The starting design is a 69-residue minibinder that rests two helices against Hcp, the tube protein of the type VI secretion system. All structures and binding effects described here are computed, not measured, and may be mistaken.

Target sequence: MQHAFLSIDTIKGESHDDKHTDWVEIKSFSQDLLQPRSATASTAGGQSAARVNLSPIEIVKSIDLSTTALNQACANGTTFPKARIEFMRADKDGNAINYYLVELMNVLVHRVTTTVDEDGMPQEVVQLSFGAIKWTYNQQKPEGGVGGKAVAQWSATKNIPNYTV

Starting binder sequence: SMSLEEIKAQIAFLREQLQILDQFLAAAEAEEEDEDNDFEIQFLKFFKSVVEAMLEYFKQQAEEEEEQQ

In silico complex, binder last:
Amino acid sequence: MQHAFLSIDTIKGESHDDKHTDWVEIKSFSQDLLQPRSATASTAGGQSAARVNLSPIEIVKSIDLSTTALNQACANGTTFPKARIEFMRADKDGNAINYYLVELMNVLVHRVTTTVDEDGMPQEVVQLSFGAIKWTYNQQKPEGGVGGKAVAQWSATKNIPNYTV
Amino acid sequence: SMSLEEIKAQIAFLREQLQILDQFLAAAEAEEEDEDNDFEIQFLKFFKSVVEAMLEYFKQQAEEEEEQQ
């Protein structure tokens, strides 16, 4: 099972994980890259240059303490300075390590949808839009420890490869 | 706005990240399958596609800047 946790400033969830106390536990995470532009074609709407088009981040979570705060933020159009999503796995010694990290700036709760999962339990689908995003992957060596790291950044507001707004 | 020199530096950086991601993806695909590894491969593939899109964007920007001289 995936062990993933979301932190948005001031919003509290119900995580009891010792490294993520009061974070929001998430059941799934997705993000789409909207179709890459052809080098020879303009996009609709008169834009001439290719663009990097990232969807809002979509998470699925159980109903928890964060639900009313997220609903209110969506209704108010509140933006949050930062959010952080940490994906954890066990290393060879059973210790939790962060292997994938997503950091966001200028976060808007774009949409909240209440649904019911396959077991009939209520759950919440939350879409987060953002002004900037940073992805970090930390490779775990077979013998333990961090082997390497890959990083990418994008400013959706400025259309440049920087983590800035 | 970025200068042509800055655009070319971004292209070089992104090519290096793409090589690193290819190595990570090959390593992850060589491991035994389980739910954590499958999820990791999914994220690496997405991450690679973003870097490829950024690279294509900057290649186009470099061509446009060179045409304007």

The binder's first helix follows the target strand around A150 and V151, with Q17 hydrogen-bonded to the V151 backbone. The second helix makes most of the contacts. Its E40 forms a salt bridge with target R89, and its F43, F46, F47 and V50 cover a largely aromatic surface that includes target F87, Y100, W135 and Y137. Farther along, binder M54, Y57 and F58 gather around target W154. Each mutant is made from, and compared with, the baseline, meaning the best design so far.

With V replaced by F at position 50, the binder is predicted to bind the target less well. The original V50 sits in the second helix against target W135, whereas the mutant yields no reliable model of the complex. A phenyl ring is probably too bulky for the space that valine fills, although no new contacts are available to confirm this. V50 stays.

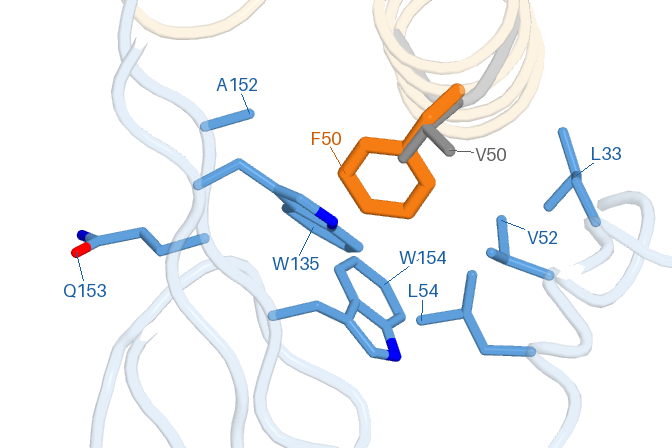
V to F at position 50 near target L33, W135 and W154, with the old side chain in gray, the new one in orange and target residues in blue. Here and below, any dashes link polar atoms that lie close in one sampled model; the text counts only contacts that most of the models share.

The next mutant changes E to F at position 40, and the predicted outcome is a decline in binding. Besides its salt bridge with target R89, E40 lies against target Y99 and Y137 and hydrogen-bonds to the latter. The mutant cannot be placed on the target with confidence. Phenylalanine supplies neither the charge nor the hydrogen-bond acceptor, which likely accounts for the decline, and E40 is retained.

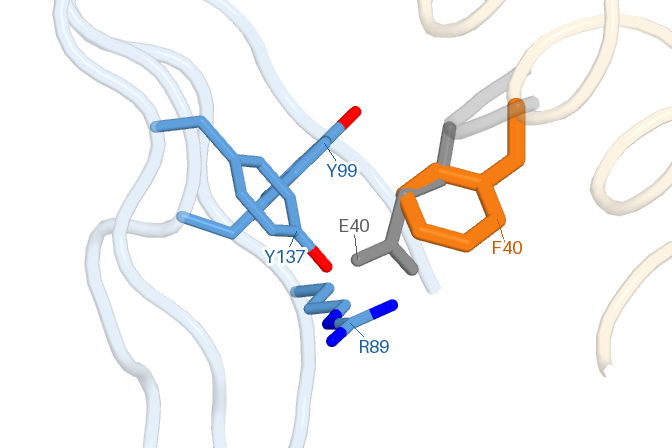
E to F at position 40, beside target R89, Y99 and Y137.

The predicted affinity after replacing M with Q at position 54 trails that of the baseline. M54 rests against the indole ring of target W154, while the glutamine version has no dependable binding geometry. The two side chains are similar in length, so the likely cost is putting a polar amide in a hydrophobic spot. The replacement is dropped.

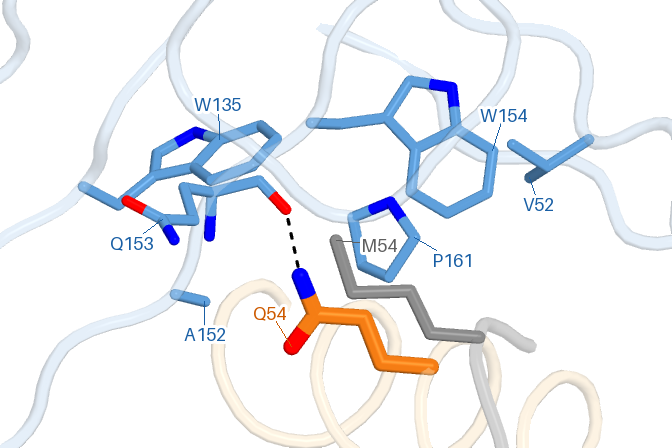
M to Q at position 54, with target V52, W154 and P161.

The mutant combining E to Q at position 35 and Y to D at position 57 is expected to bind about as well as the baseline. Binder E35 has no persistent contact, and Q35 only grazes target M1 and Q2. Y57 lies against target A50 and W154, whereas D57 just brushes A49, R51 and W154. The ring at position 57 seems dispensable, though the two replacements could offset each other. Neither is kept.

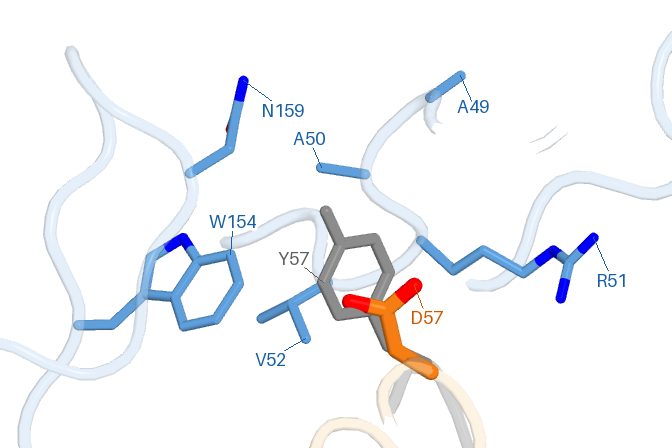
Y to D at position 57, near target A50, R51 and W154.

Replacing F with H at position 39 and M with I at position 54 preserves predicted binding. F39 contacts target Q2 and F87, while H39 makes only slight contact with Y99. I54 keeps the contact with target W154 and adds V52. Elsewhere, binder F43 reaches target Y99, binder Y57 hydrogen-bonds to the target's N159 backbone, and binder F46 leaves target L33. Set beside the glutamine result, this suggests that position 54 needs hydrophobic character more than methionine itself. The baseline is unchanged.

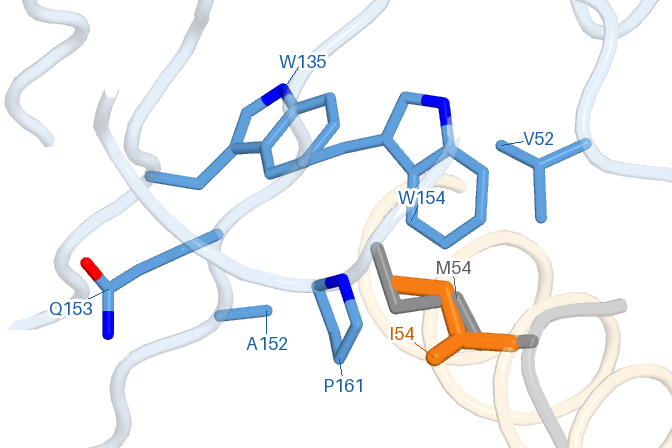
M to I at position 54, with target V52, W135 and W154.

With F to N at position 43 and F to R at position 46, the binder is predicted to bind far better. In the middle of the second helix, F43 contacts target F29, F87 and Y100, and the smaller N43 retains F87 and Y100. F46 spreads across target Q31, D32, L33 and W135, whereas R46 lies along S30 and hydrogen-bonds to the F29 backbone. Binder M2, E40 and F47 gain contact with target P161, R89 and Y100, respectively, while binder F24 loses target A150.

Arginine is well suited to reaching an exposed backbone carbonyl, and removing two large rings may let the helix settle more closely. Neither replacement is tested alone, so the gain belongs to the pair. Both enter the baseline.

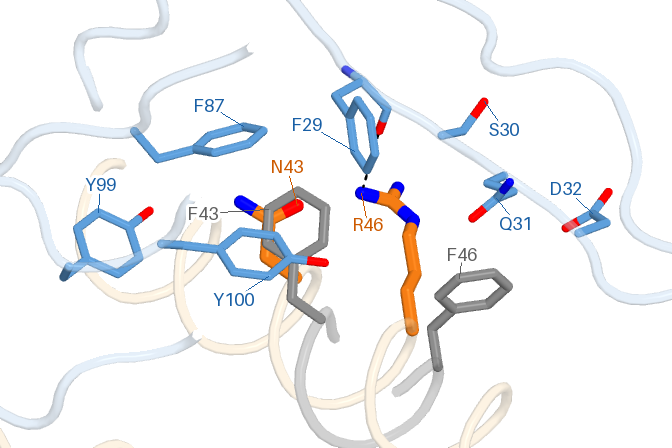
F to N at position 43 and F to R at position 46, with target F29, S30, F87 and Y100.

The binder next receives L to F at position 44 and Q to F at position 61, and the computed outcome is a large decline in binding. F44 contacts target Y137, as L44 does. Near the end of the second helix, Q61 skims target S48 and A50, while F61 settles against A49. Binder F24 loses target K149, and binder Y57 loses target R51. The added bulk may shift the helices, but these modest differences neither explain the size of the drop nor show which replacement causes it. Both are discarded.

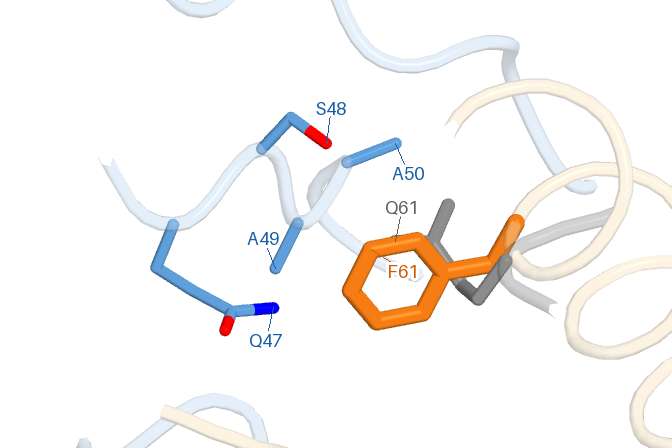
Q to F at position 61, beside target S48, A49 and A50.

The affinity predicted for D to Y at position 36 together with Y to A at position 57 roughly equals that of the baseline. Y36 turns a faint contact with target M1 into a firmer one. A57 gives up the tyrosine's contact with target W154 and only brushes A50, R51 and V52, while binder M54 picks up V52. Losing the ring at position 57 is again tolerated, though again alongside another replacement. The baseline stands.

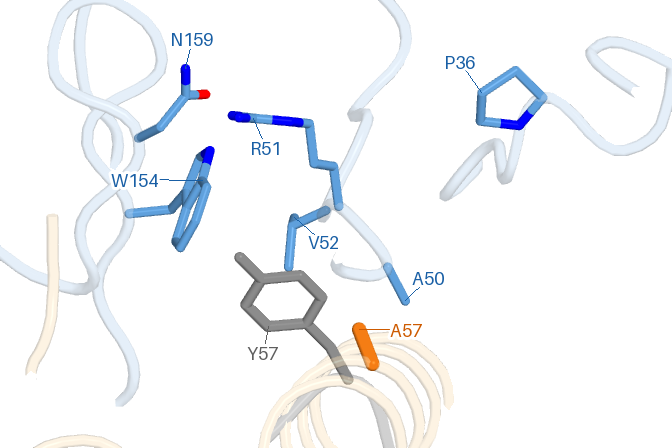
Y to A at position 57, near target A50, V52 and W154.

The mutant with I to S at position 20 is predicted to bind the target better. In the first helix, I20 makes marginal contact with target K149 and A150, and S20 only with K149. No new interaction explains the gain. One possibility is that a polar side chain suits this rim position better than a hydrophobic one that is poorly buried. S20 joins the baseline.

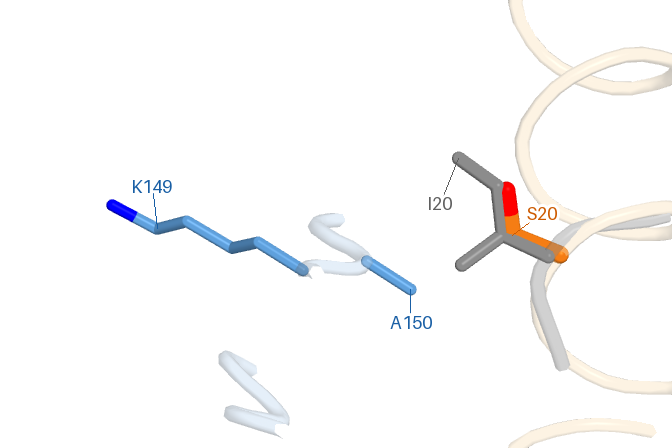
I to S at position 20, with target K149 and A150.

Replacing Q with N at position 17 weakens predicted binding. N17 keeps the hydrogen bond to the target's V151 backbone and adds contact with A150, so the contacts alone do not account for the loss. Asparagine is shorter and less favorable in a helix, and it may make the same bond at greater cost. Q17 remains.

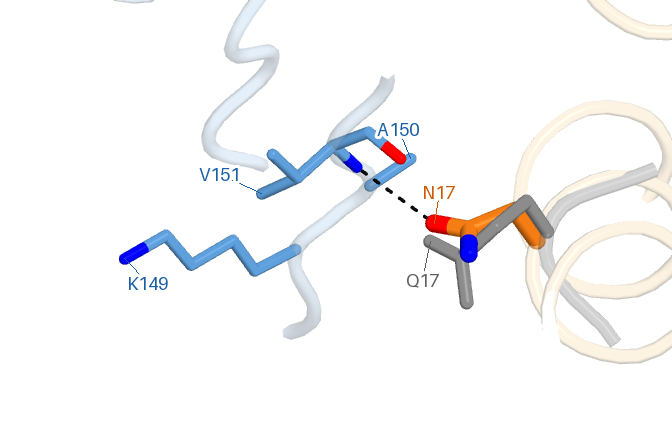
Q to N at position 17, beside target A150 and V151.

With Q changed to N at position 61, modelled binding is about the same. A slight contact with target A50 gives way to an equally slight one with A49. Binder S49 and A53 gain contact with target L33 and L34, respectively, without evident benefit. Either amide appears acceptable at this peripheral site, and Q61 is left in place.

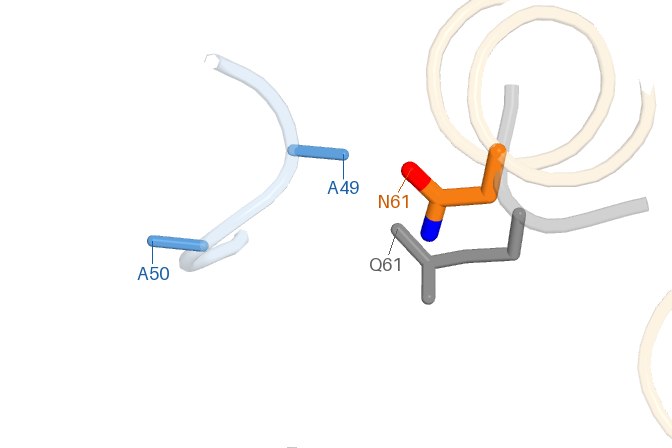
Q to N at position 61, near target A49 and A50.

A further mutant changes F to R at position 39, and the predicted outcome is an improvement in binding. Early in the second helix, F39 contacts target H3 and F87, while R39 keeps only H3. Binder D36 also loses a hydrogen bond to H3. These losses do not explain the gain. Since histidine is also tolerated here, in a double mutant, the site may be exposed enough to have little use for a purely hydrophobic ring. R39 is carried forward.

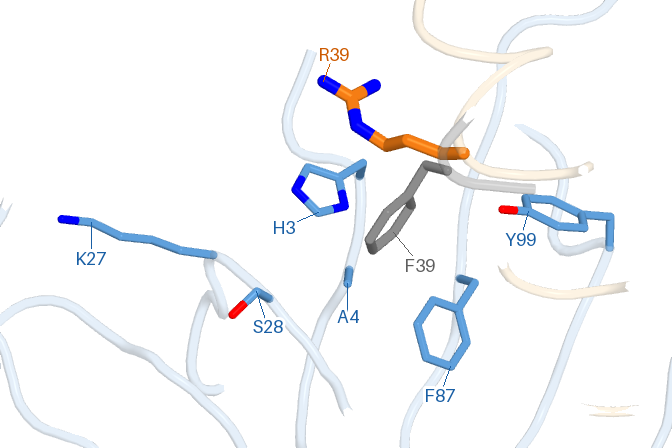
F to R at position 39, with target H3, F87 and Y99.

The computed affinity with F to Y at position 58 and Q to R at position 61 falls short of the baseline's. Y58 contacts target W154 and P161, just as F58 does. R61 reaches target A49, where Q61 has no lasting contact in this baseline. Binder Y57 loses both its contact with target W154 and its hydrogen bond to N159, but the earlier tolerance at position 57 makes that a doubtful explanation. The added hydroxyl or the longer, charged side chain may disturb this end of the helix. Neither replacement is adopted.

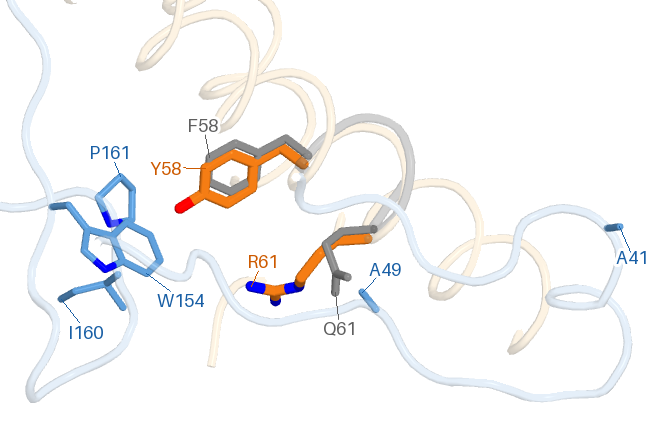
F to Y at position 58 and Q to R at position 61, with target A49, W154 and P161.

The mutant with K to R at position 8 is expected to bind about as well as the baseline. Neither side chain makes sustained contact with the target from this site early in the first helix, and the positive charge is conserved. K8 stays.

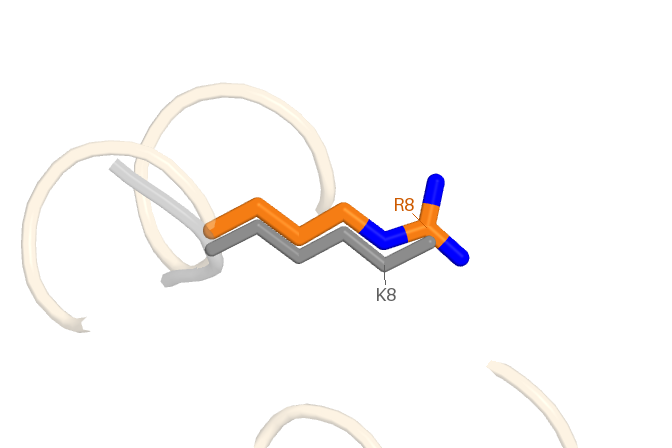
K to R at position 8, with no target residue close enough to be drawn.

Replacing E with G at position 40 greatly weakens predicted binding. The salt bridge with target R89 and the hydrogen bond to Y137 disappear, leaving only a faint contact with Y99. Binder D36 gains target Q2 but loses its contact with R89 and its hydrogen bond to the A90 backbone, and binder R39 loses target H3. Glycine may also loosen the helix. Both a large ring and the absence of a side chain do poorly here, which points to the carboxylate as the important feature. E40 is kept.

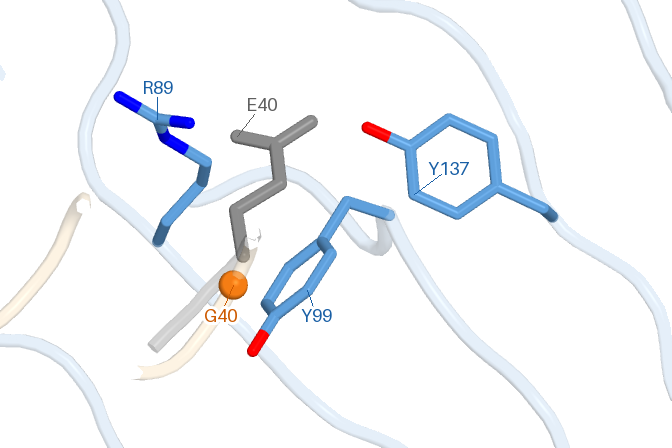
E to G at position 40, beside target R89, Y99 and Y137.

With S replaced by K at position 20, the binder is predicted to bind about equally well. K20 hydrogen-bonds to the backbone of target K149, a residue that S20 only grazes, yet the bond brings no net gain. The result suggests that serine's advantage over isoleucine comes from polarity or the loss of a branched side chain, more than from small size. S20 is retained.

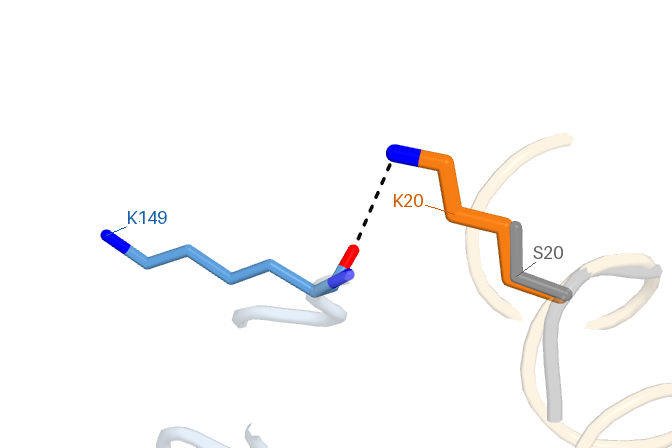
S to K at position 20, next to target K149.

The best design overall carries I to S at position 20, F to R at position 39, F to N at position 43 and F to R at position 46. It is predicted to bind far better than the starting design, and its interface is modelled with confidence.

Final binder sequence: SMSLEEIKAQIAFLREQLQSLDQFLAAAEAEEEDEDNDREIQNLKRFKSVVEAMLEYFKQQAEEEEEQQ

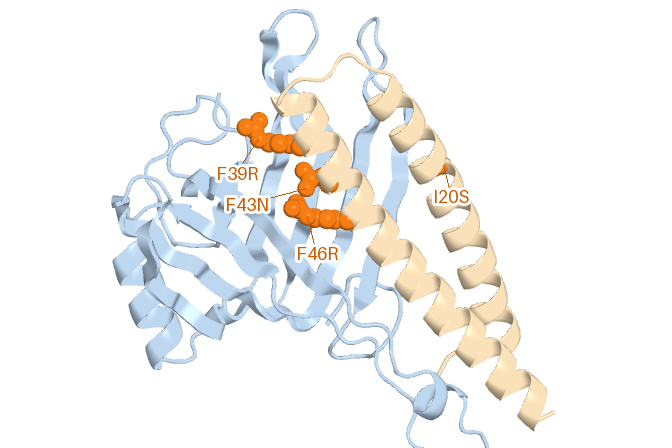
The whole final complex, with the target in pale blue, the binder in pale orange and the side chains that differ from the start as orange spheres.

Against Hcp, the predictions favor a hydrophobic center bordered by polar side chains. Binder position 40 calls for glutamate, which engages target R89 and Y137. Position 50 favors compact valine over phenylalanine against target W135, and position 54 a hydrophobic side chain near target W154. Binder F24 and F47, both against target Y137, and L21, against A150, make hydrophobic contacts throughout, although none is tested by replacement. Glutamine is preferred to asparagine at position 17 for reaching the target's V151 backbone.

Around this center, the predictions favor polar residues at binder positions 20 and 39, along with the pairing of N43, which in the final model hydrogen-bonds to target Y99, and R46, which bonds to the target's F29 backbone. Position 57 appears permissive. The replacements to avoid are those that remove the acid at 40, enlarge 50 or make 54 polar, as well as the combinations F44 with F61 and Y58 with R61. Extra aromatic surface or an extra contact does not by itself raise predicted affinity for this target.